Editing a minibinder against bacterial shikimate kinase

The target is bacterial shikimate kinase: MASDTITLDRTKLASGGCVCLIGMAGVGKTTVGKLLAERLGWAHVDTDQVMESYFGRSLQAIMDNLGRQEFLRAEERLVSAVGFGRTVISTGGSVVYGRHAVHKLRMLGAVVYLKIGLDALMERFTGIVDRGFVMAEDQTFADVFAERQPLYEAAADFTVATDEQTPAQSVDAILAWLLEGA

The starting binder is: SELEENNKEIMEEIANAENLDEETKKEVLQILKDAEGDKGKMEIAQDKALDILSKADLEQYRRRLLGQ

All structures and effects described here are computed predictions of the binding interface, not measurements.

Would the Asp57Trp mutant be preferred over the starting design for engaging the target? The binder's Asp57, in helix 3, lies against target Arg77 and forms a salt bridge with it.

Prediction: No, the starting design is expected to bind better and is kept. Tryptophan still rests on Arg77, but a neutral ring cannot form the salt bridge, which probably accounts for the drop.

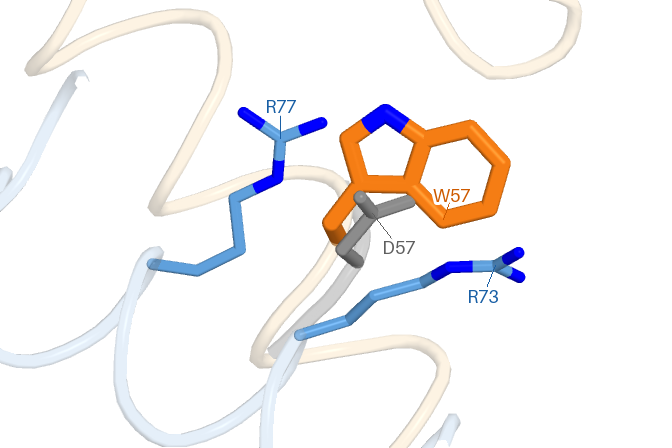
Asp57Trp beside target Arg73 and Arg77, with the old side chain gray, the new one orange and the target's residues blue. Here and below, any dashes link polar atoms that lie close in one sampled model; the description keeps to bonds found in a majority of the models.

Would you expect Asn19Ala with Tyr61Met to destabilise the complex? The binder's Asn19 sits in a loop with no steady target contact, while Tyr61, in helix 3, touches target Phe55, Leu66, Glu70, Arg73 and Ala74.

Prediction: No, the complex is likely stabilised, and this becomes the best design so far. Met61 keeps Phe55, Arg73 and Ala74, and binder Leu58 now reaches Ala74 too, although binder Arg64 loses its salt bridge to target Glu70. Flexible methionine may let the helix settle more comfortably, but the two edits are not tested separately.

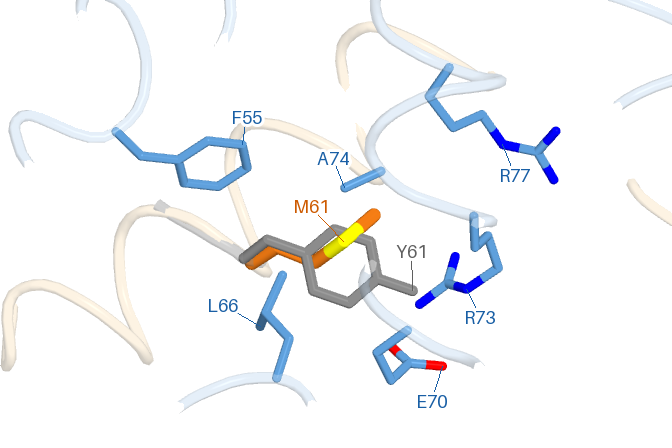
Tyr61Met with target Phe55, Leu66, Glu70, Arg73 and Ala74.

Is it true that Ser54His with Met61Pro would leave binding unaffected? Both lie in the binder's helix 3, Ser54 against target Arg77 and Met61 against target Phe55, Arg73 and Ala74.

Prediction: No, modelled binding drops sharply, and both edits are discarded. The mutant finds no reliable placement on the target. Proline tends to break helices and histidine needs more room than serine, so either could be responsible.

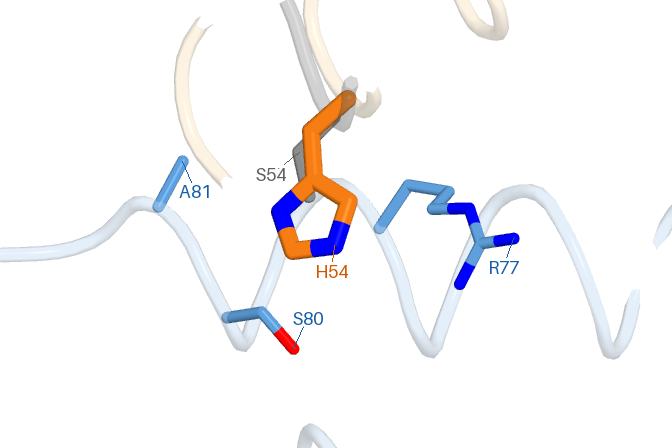
Ser54His near target Arg77, Ser80 and Ala81.

Is the mutant with Ala56Leu and Leu65Phe a better binder than the best design so far? In the binder's helix 3, Ala56 makes no lasting target contact, while Leu65 nestles against target Phe55, Arg57, Ile62 and Asn65.

Prediction: No, it is predicted to be much poorer and is set aside. Leu56 stays clear of the target, and Phe65 adds target Leu66. However, binder Leu53 loses target Arg77 and binder Leu58 loses target Phe55, suggesting that extra bulk shifts the helix.

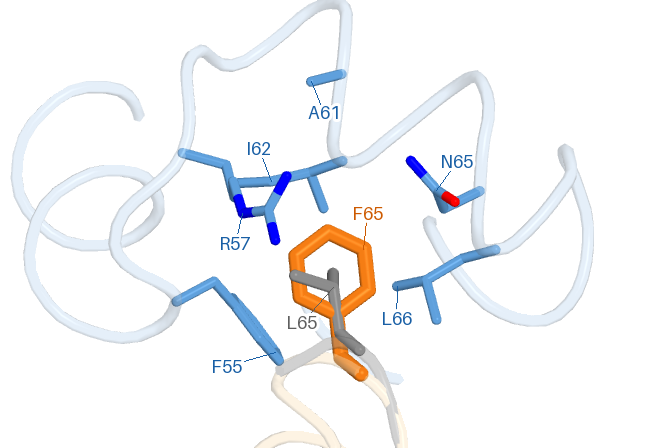
Leu65Phe among target Phe55, Arg57, Ile62, Asn65 and Leu66.

Are Glu13Gln, Leu58Ile and Met61Ala worth making together? The binder's Glu13, in helix 1, forms a salt bridge with target Arg77 and a hydrogen bond with target His100. Leu58 fits among target Tyr54, Phe55, Ala74, Arg77 and Leu78, with Met61 covering the adjacent surface.

Prediction: Probably not; binding is predicted to fall steeply, so none is kept. No dependable bound arrangement emerges. Reshaping residue 58 while shortening residue 61 plausibly spoils the hydrophobic fit, though the lost charge may contribute.

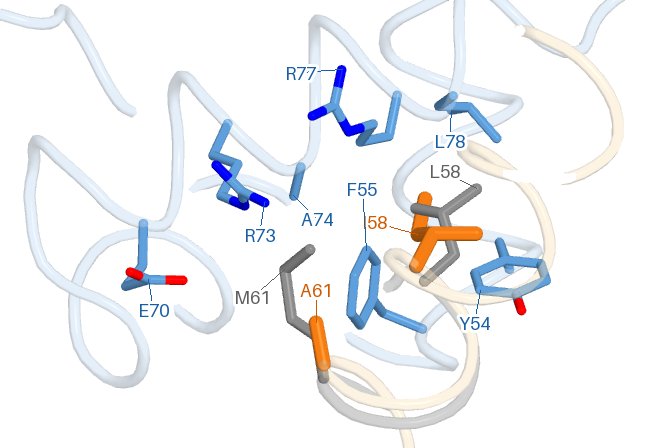
Leu58Ile and Met61Ala with target Tyr54, Phe55, Ala74, Arg77 and Leu78.

Is Glu13Ser a gain-of-affinity edit? Here only the binder's Glu13, which links target Arg77 and His100, changes.

Prediction: No, predicted affinity is about unchanged, and Glu13 stays. Serine gives up the salt bridge but still hydrogen bonds to His100. Binder Asn6 and Gln46 gain hydrogen bonds to target His103, which may compensate.

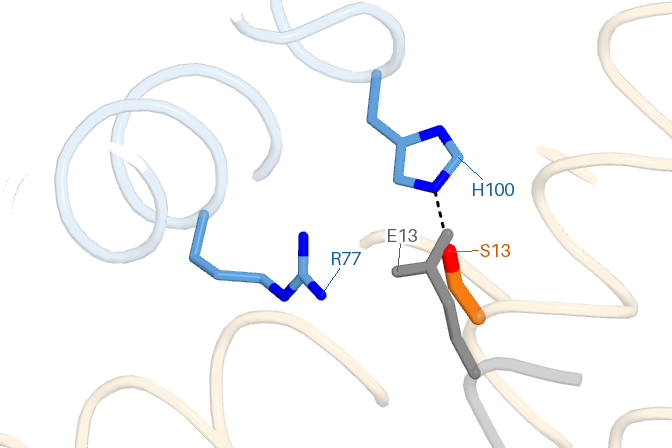
Glu13Ser beside target Arg77 and His100.

Would the Leu58Phe mutant be preferred over the best design so far? The binder's Leu58 contacts target Tyr54, Phe55, Ala74, Arg77 and Leu78, and its backbone hydrogen bonds to Tyr54.

Prediction: No, the leucine version is expected to bind far better and remains. Phe58 loses Tyr54 altogether, binder Glu59 loses its backbone bond to that residue, and binder Arg62 leaves target Phe55. The ring seems too large for this site, and a restored salt bridge from binder Arg64 to target Glu70 does not make up for it.

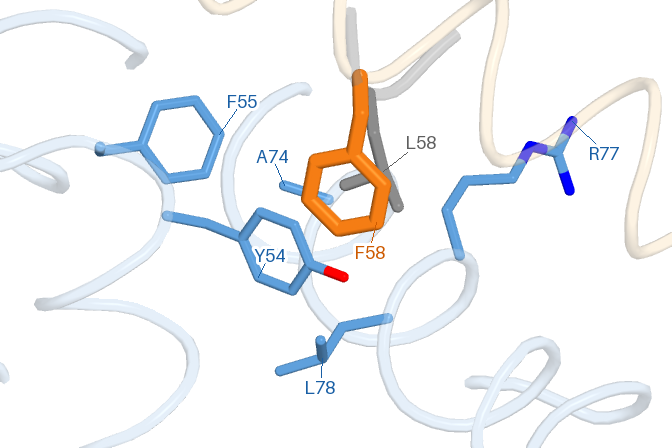
Leu58Phe among target Tyr54, Phe55, Ala74, Arg77 and Leu78.

Would you expect Asp51Arg to destabilise the complex? The binder's Asp51, in helix 3, only grazes target Ala81.

Prediction: No, the complex is likely stabilised, and Arg51 is carried forward. The local contacts do not explain this, since arginine sits near the similarly positive target Lys104. Further along, binder Arg64 regains its salt bridge with target Glu70, which may help.

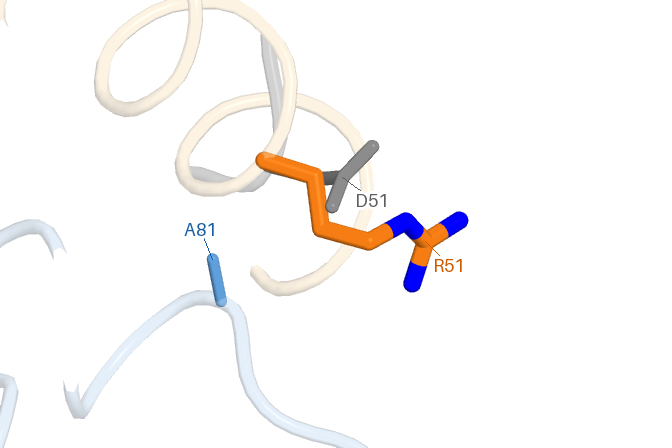
Asp51Arg near target Ala81.

Is it true that Ser54Phe with Leu65Phe would leave binding unaffected? The binder's Ser54 touches target Arg77 and hydrogen bonds to its backbone. Leu65 lies against target Phe55, Arg57, Ile62, Asn65 and Leu66.

Prediction: No, computed binding drops greatly, and neither edit is retained. Phe54 reaches target Ser80 and His100 but lacks the hydrogen bond, while Phe65 keeps leucine's partners. Binder Ile10, Leu53 and Leu58 each lose a contact, as though the rings prop the surfaces apart.

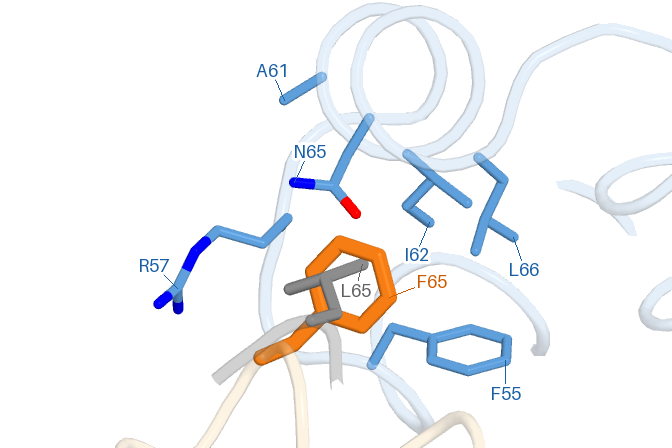
Leu65Phe with target Phe55, Arg57, Ile62, Asn65 and Leu66.

Does combining Asn6Gln, Glu13Lys and Asp47Ser give a better binder than the best design so far? In the binder's helix 1, Asn6 hydrogen bonds to target Arg99 and Glu13 engages target Arg77 and His100. In helix 3, Asp47 forms a salt bridge with target Lys104.

Prediction: No, it is predicted to be far poorer, with no convincing bound position, and is dropped. Removing acidic side chains and adding lysine probably clashes with this positively charged surface, though no single edit can be blamed.

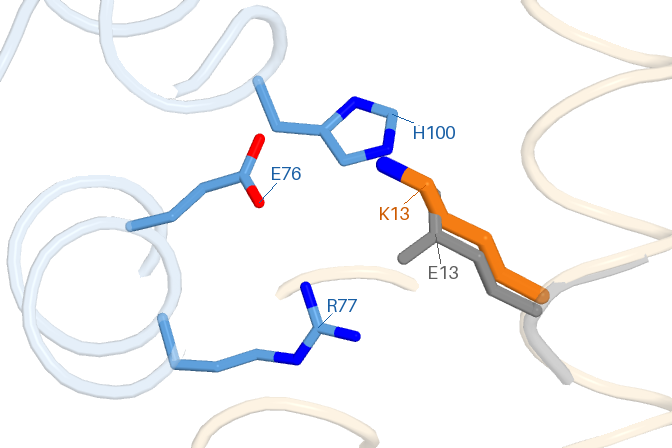
Glu13Lys, laid onto the earlier design's pose, near target Glu76, Arg77 and His100.

What about Glu9Leu, Thr24Ser and Lys55Ile: are they worth it? The binder's Glu9, in helix 1, forms a salt bridge with target Arg99 and touches target His100. Thr24 in helix 2 and Lys55 in helix 3 have no stable target contacts.

Prediction: Probably, yes. A gain in binding is predicted, and all three join the best design so far. Leu9 lies against Arg99, whose long side chain offers a nonpolar surface, while binder Glu5 takes over the salt bridge. Ile55 brushes target Tyr54 and Ala81, and Ser24 remains out of contact. Added packing with the charge pairing preserved may explain the shared gain.

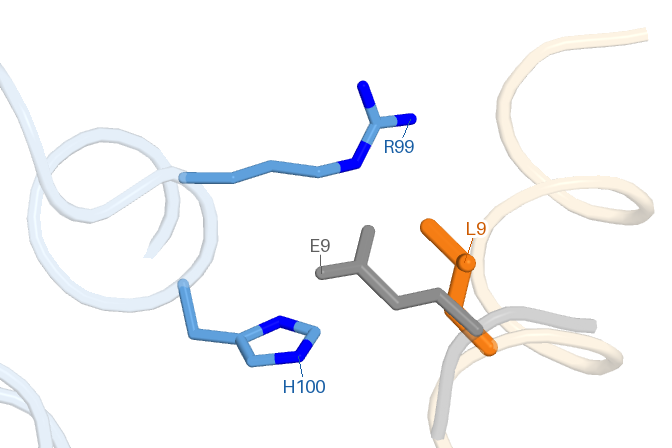
Glu9Leu beside target Arg99 and His100.

Do Ser54Thr and Ile55Met together raise affinity? The binder's Ser54 hydrogen bonds to the backbone of target Arg77, and Ile55 lightly touches target Tyr54 and Ala81.

Prediction: No, they greatly reduce predicted affinity and are left out. Thr54 touches Arg77 without the hydrogen bond, and Met55 has no steady contact. Binder Asp47 also loses target Lys104, and binder Leu58 loses target Phe55. Even threonine's extra methyl group may crowd this spot, although the edit at 55 could matter too.

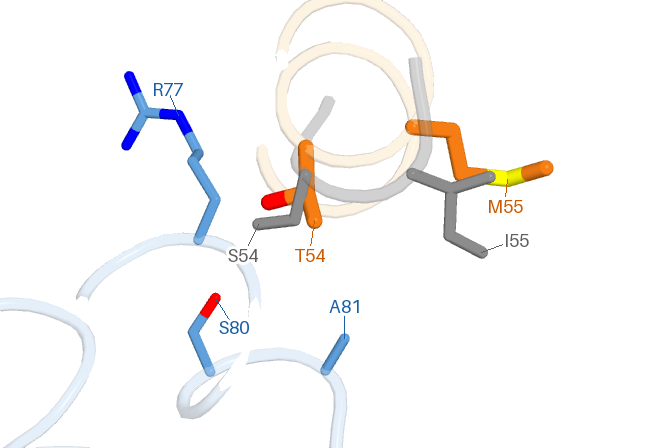
Ser54Thr and Ile55Met near target Arg77, Ser80 and Ala81.

Would the Glu59Tyr mutant be preferred over the best design so far? The binder's Glu59, in helix 3, hydrogen bonds to target Tyr54 through its own backbone.

Prediction: No, neither is expected to bind better, so Glu59 stays. Tyrosine makes the same backbone bond, which presumably leaves the side chain little to contribute.

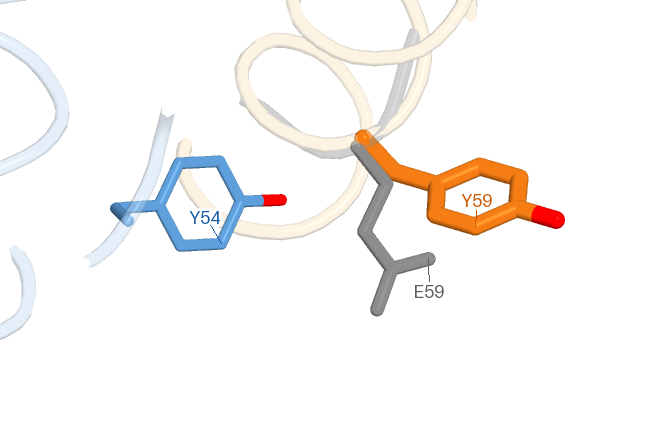
Glu59Tyr beside target Tyr54.

Would you expect Arg64Gln to destabilise the complex? The binder's Arg64, in helix 3, has paired with target Glu70 in some earlier designs but has no steady partner in the best design so far.

Prediction: No, stability likely stays the same, and the edit is not adopted. Glutamine makes no lasting contact either, suggesting that the intermittent salt bridge is dispensable here.

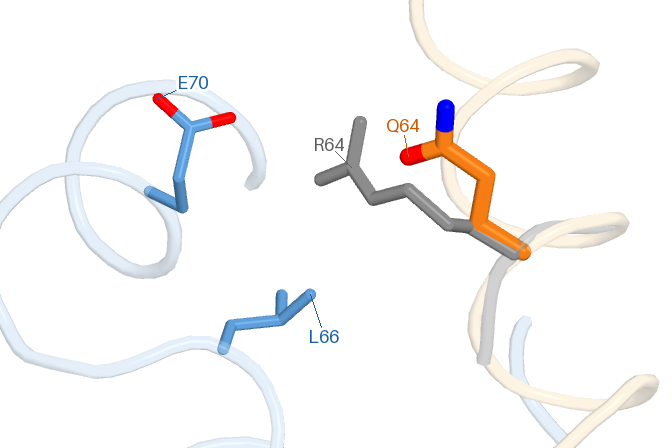
Arg64Gln near target Leu66 and Glu70.

Is it true that Leu50Gln with Glu59Asp would leave binding unaffected? In the binder's helix 3, Leu50 rests on target His100, and the backbone of Glu59 bonds to target Tyr54.

Prediction: No, binding is expected to drop heavily, so both are rejected. Asp59 keeps the backbone bond, and Gln50 gains hydrogen bonds to target Arg77 and His100. Yet binder Glu13 loses its salt bridge to Arg77, and binder Glu5 its bridge to target Arg99. Glutamine may disrupt the polar network, while aspartate may weaken the helix.

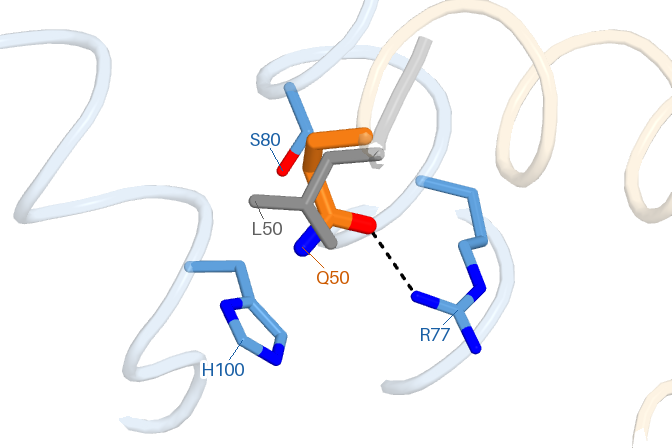
Leu50Gln with target Arg77, Ser80 and His100.

Is the mutant with Arg51Asp, Leu53Phe and Leu66Met a better binder than the best design so far? The binder's Arg51 lies near target Lys104, Leu53 leans on target Arg77, and Leu66 skims target Phe55 and Arg57.

Prediction: No, it is predicted to be much poorer and goes no further. Asp51 forms a salt bridge with Lys104, and the other new residues keep their predecessors' contacts. But binder Asn6 and Ser54 lose their hydrogen bonds, and binder Leu65 leaves target Ile62. Undoing the earlier gain at 51 probably costs something, and the ring at 53 may disturb the fit.

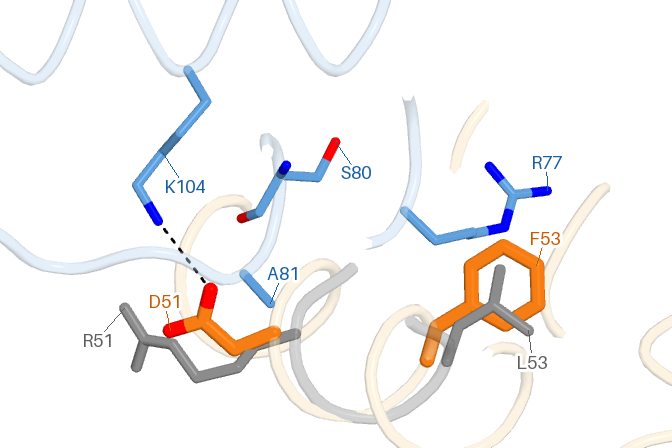
Arg51Asp and Leu53Phe with target Arg77, Ser80, Ala81 and Lys104.

Is it worth combining Asn7Met, Glu13Met and Ser54Phe? The binder's Asn7, in helix 1, has no regular target contact. Glu13 engages target Arg77 and His100, and Ser54 bonds to the backbone of Arg77.

Prediction: Probably not; a large fall in binding is predicted, and nothing is carried forward. Neither methionine holds onto the target. Phe54 again spreads onto target Ser80 and His100 without the hydrogen bond, while binder Glu5, Leu50 and Leu53 lose contacts. Bulk at 54 and lost polarity at 13 are both plausible causes.

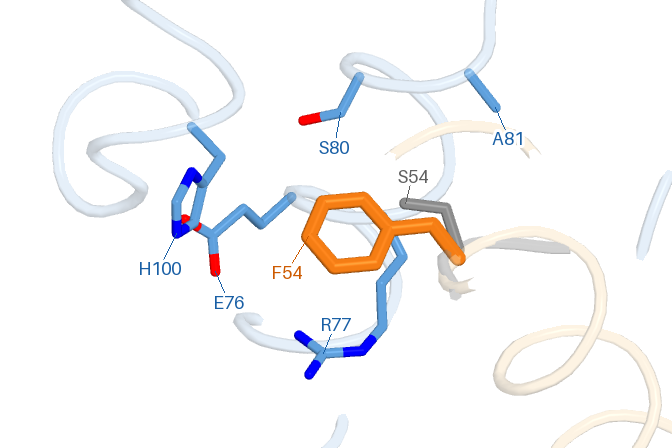
Ser54Phe among target Glu76, Arg77, Ser80, Ala81 and His100.

Do Leu65Gln and Leu66Met together raise affinity? The binder's Leu65 covers target Phe55, Arg57, Ile62, Asn65 and Leu66, while its own Leu66 just reaches target Phe55 and Arg57.

Prediction: No, predicted affinity falls sharply, and both leucines stay. The binder adopts a different pose, with Gln65 grazing target Leu179 and Met66 out of steady contact. A polar amide probably cannot replace leucine as an anchor on this largely hydrophobic patch.

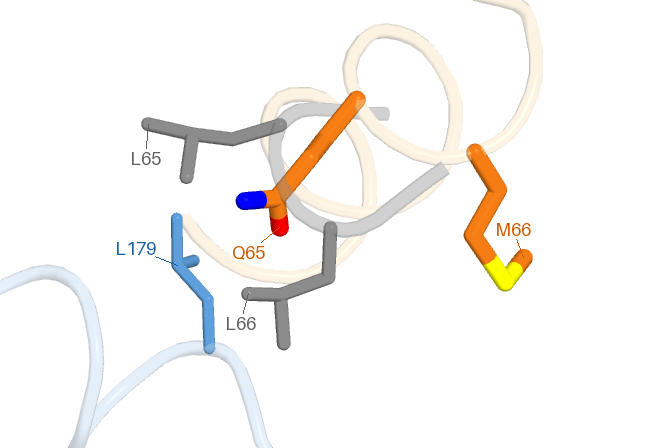
Leu65Gln and Leu66Met near target Leu179, with the old binder laid onto the new pose.

The best design overall carries Glu9Leu, Asn19Ala, Thr24Ser, Asp51Arg, Lys55Ile and Tyr61Met. It is predicted to bind far better than the starting design, with a confidently modelled interface.

Its sequence is: SELEENNKLIMEEIANAEALDEESKKEVLQILKDAEGDKGKMEIAQDKALRILSIADLEQMRRRLLGQ

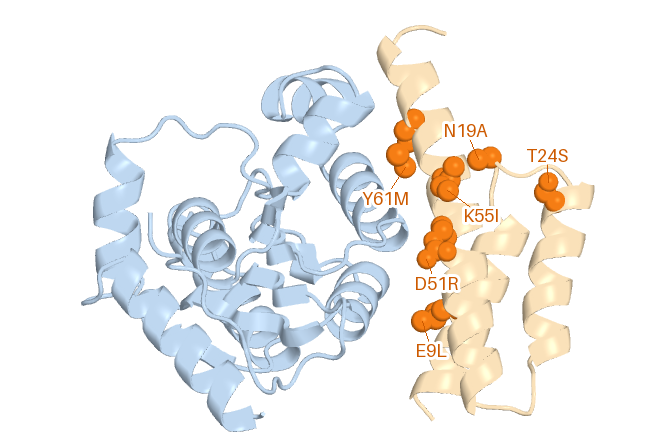
The whole final complex, with the target pale blue, the binder pale orange and side chains that differ from the start as orange spheres.

What does this target want from a binder? The predictions favor flexible, nonaromatic hydrophobic side chains along helix 3: binder Leu58, Met61 and Leu65 cover the surface around target Phe55, with binder Arg62 lying against target Tyr54 and Phe55. Around target Arg77, they favor acidic Asp57, small hydrogen-bonding Ser54 and Leu53 for packing. Binder Ile10 and Leu50 supply nonpolar contact with target His100, where Glu13 adds a hydrogen bond that serine can also provide.

At the positive rim, the favored design meets target Arg99 with binder Glu5, Asn6 and Leu9, and target Lys104 with binder Asp47. Arginine is preferred to aspartate at binder position 51, for reasons the contacts leave unclear. Binder positions 59 and 64 tolerate tyrosine and glutamine respectively.

The clearest things to avoid in the binder are tryptophan at 57 and phenylalanine at 58. On the weaker evidence of combined edits, the predictions also disfavor anything larger than serine at 54, proline or alanine at 61, phenylalanine or glutamine at 65, glutamine at 50 and lysine at 13. A new contact is of little value when it displaces those around it.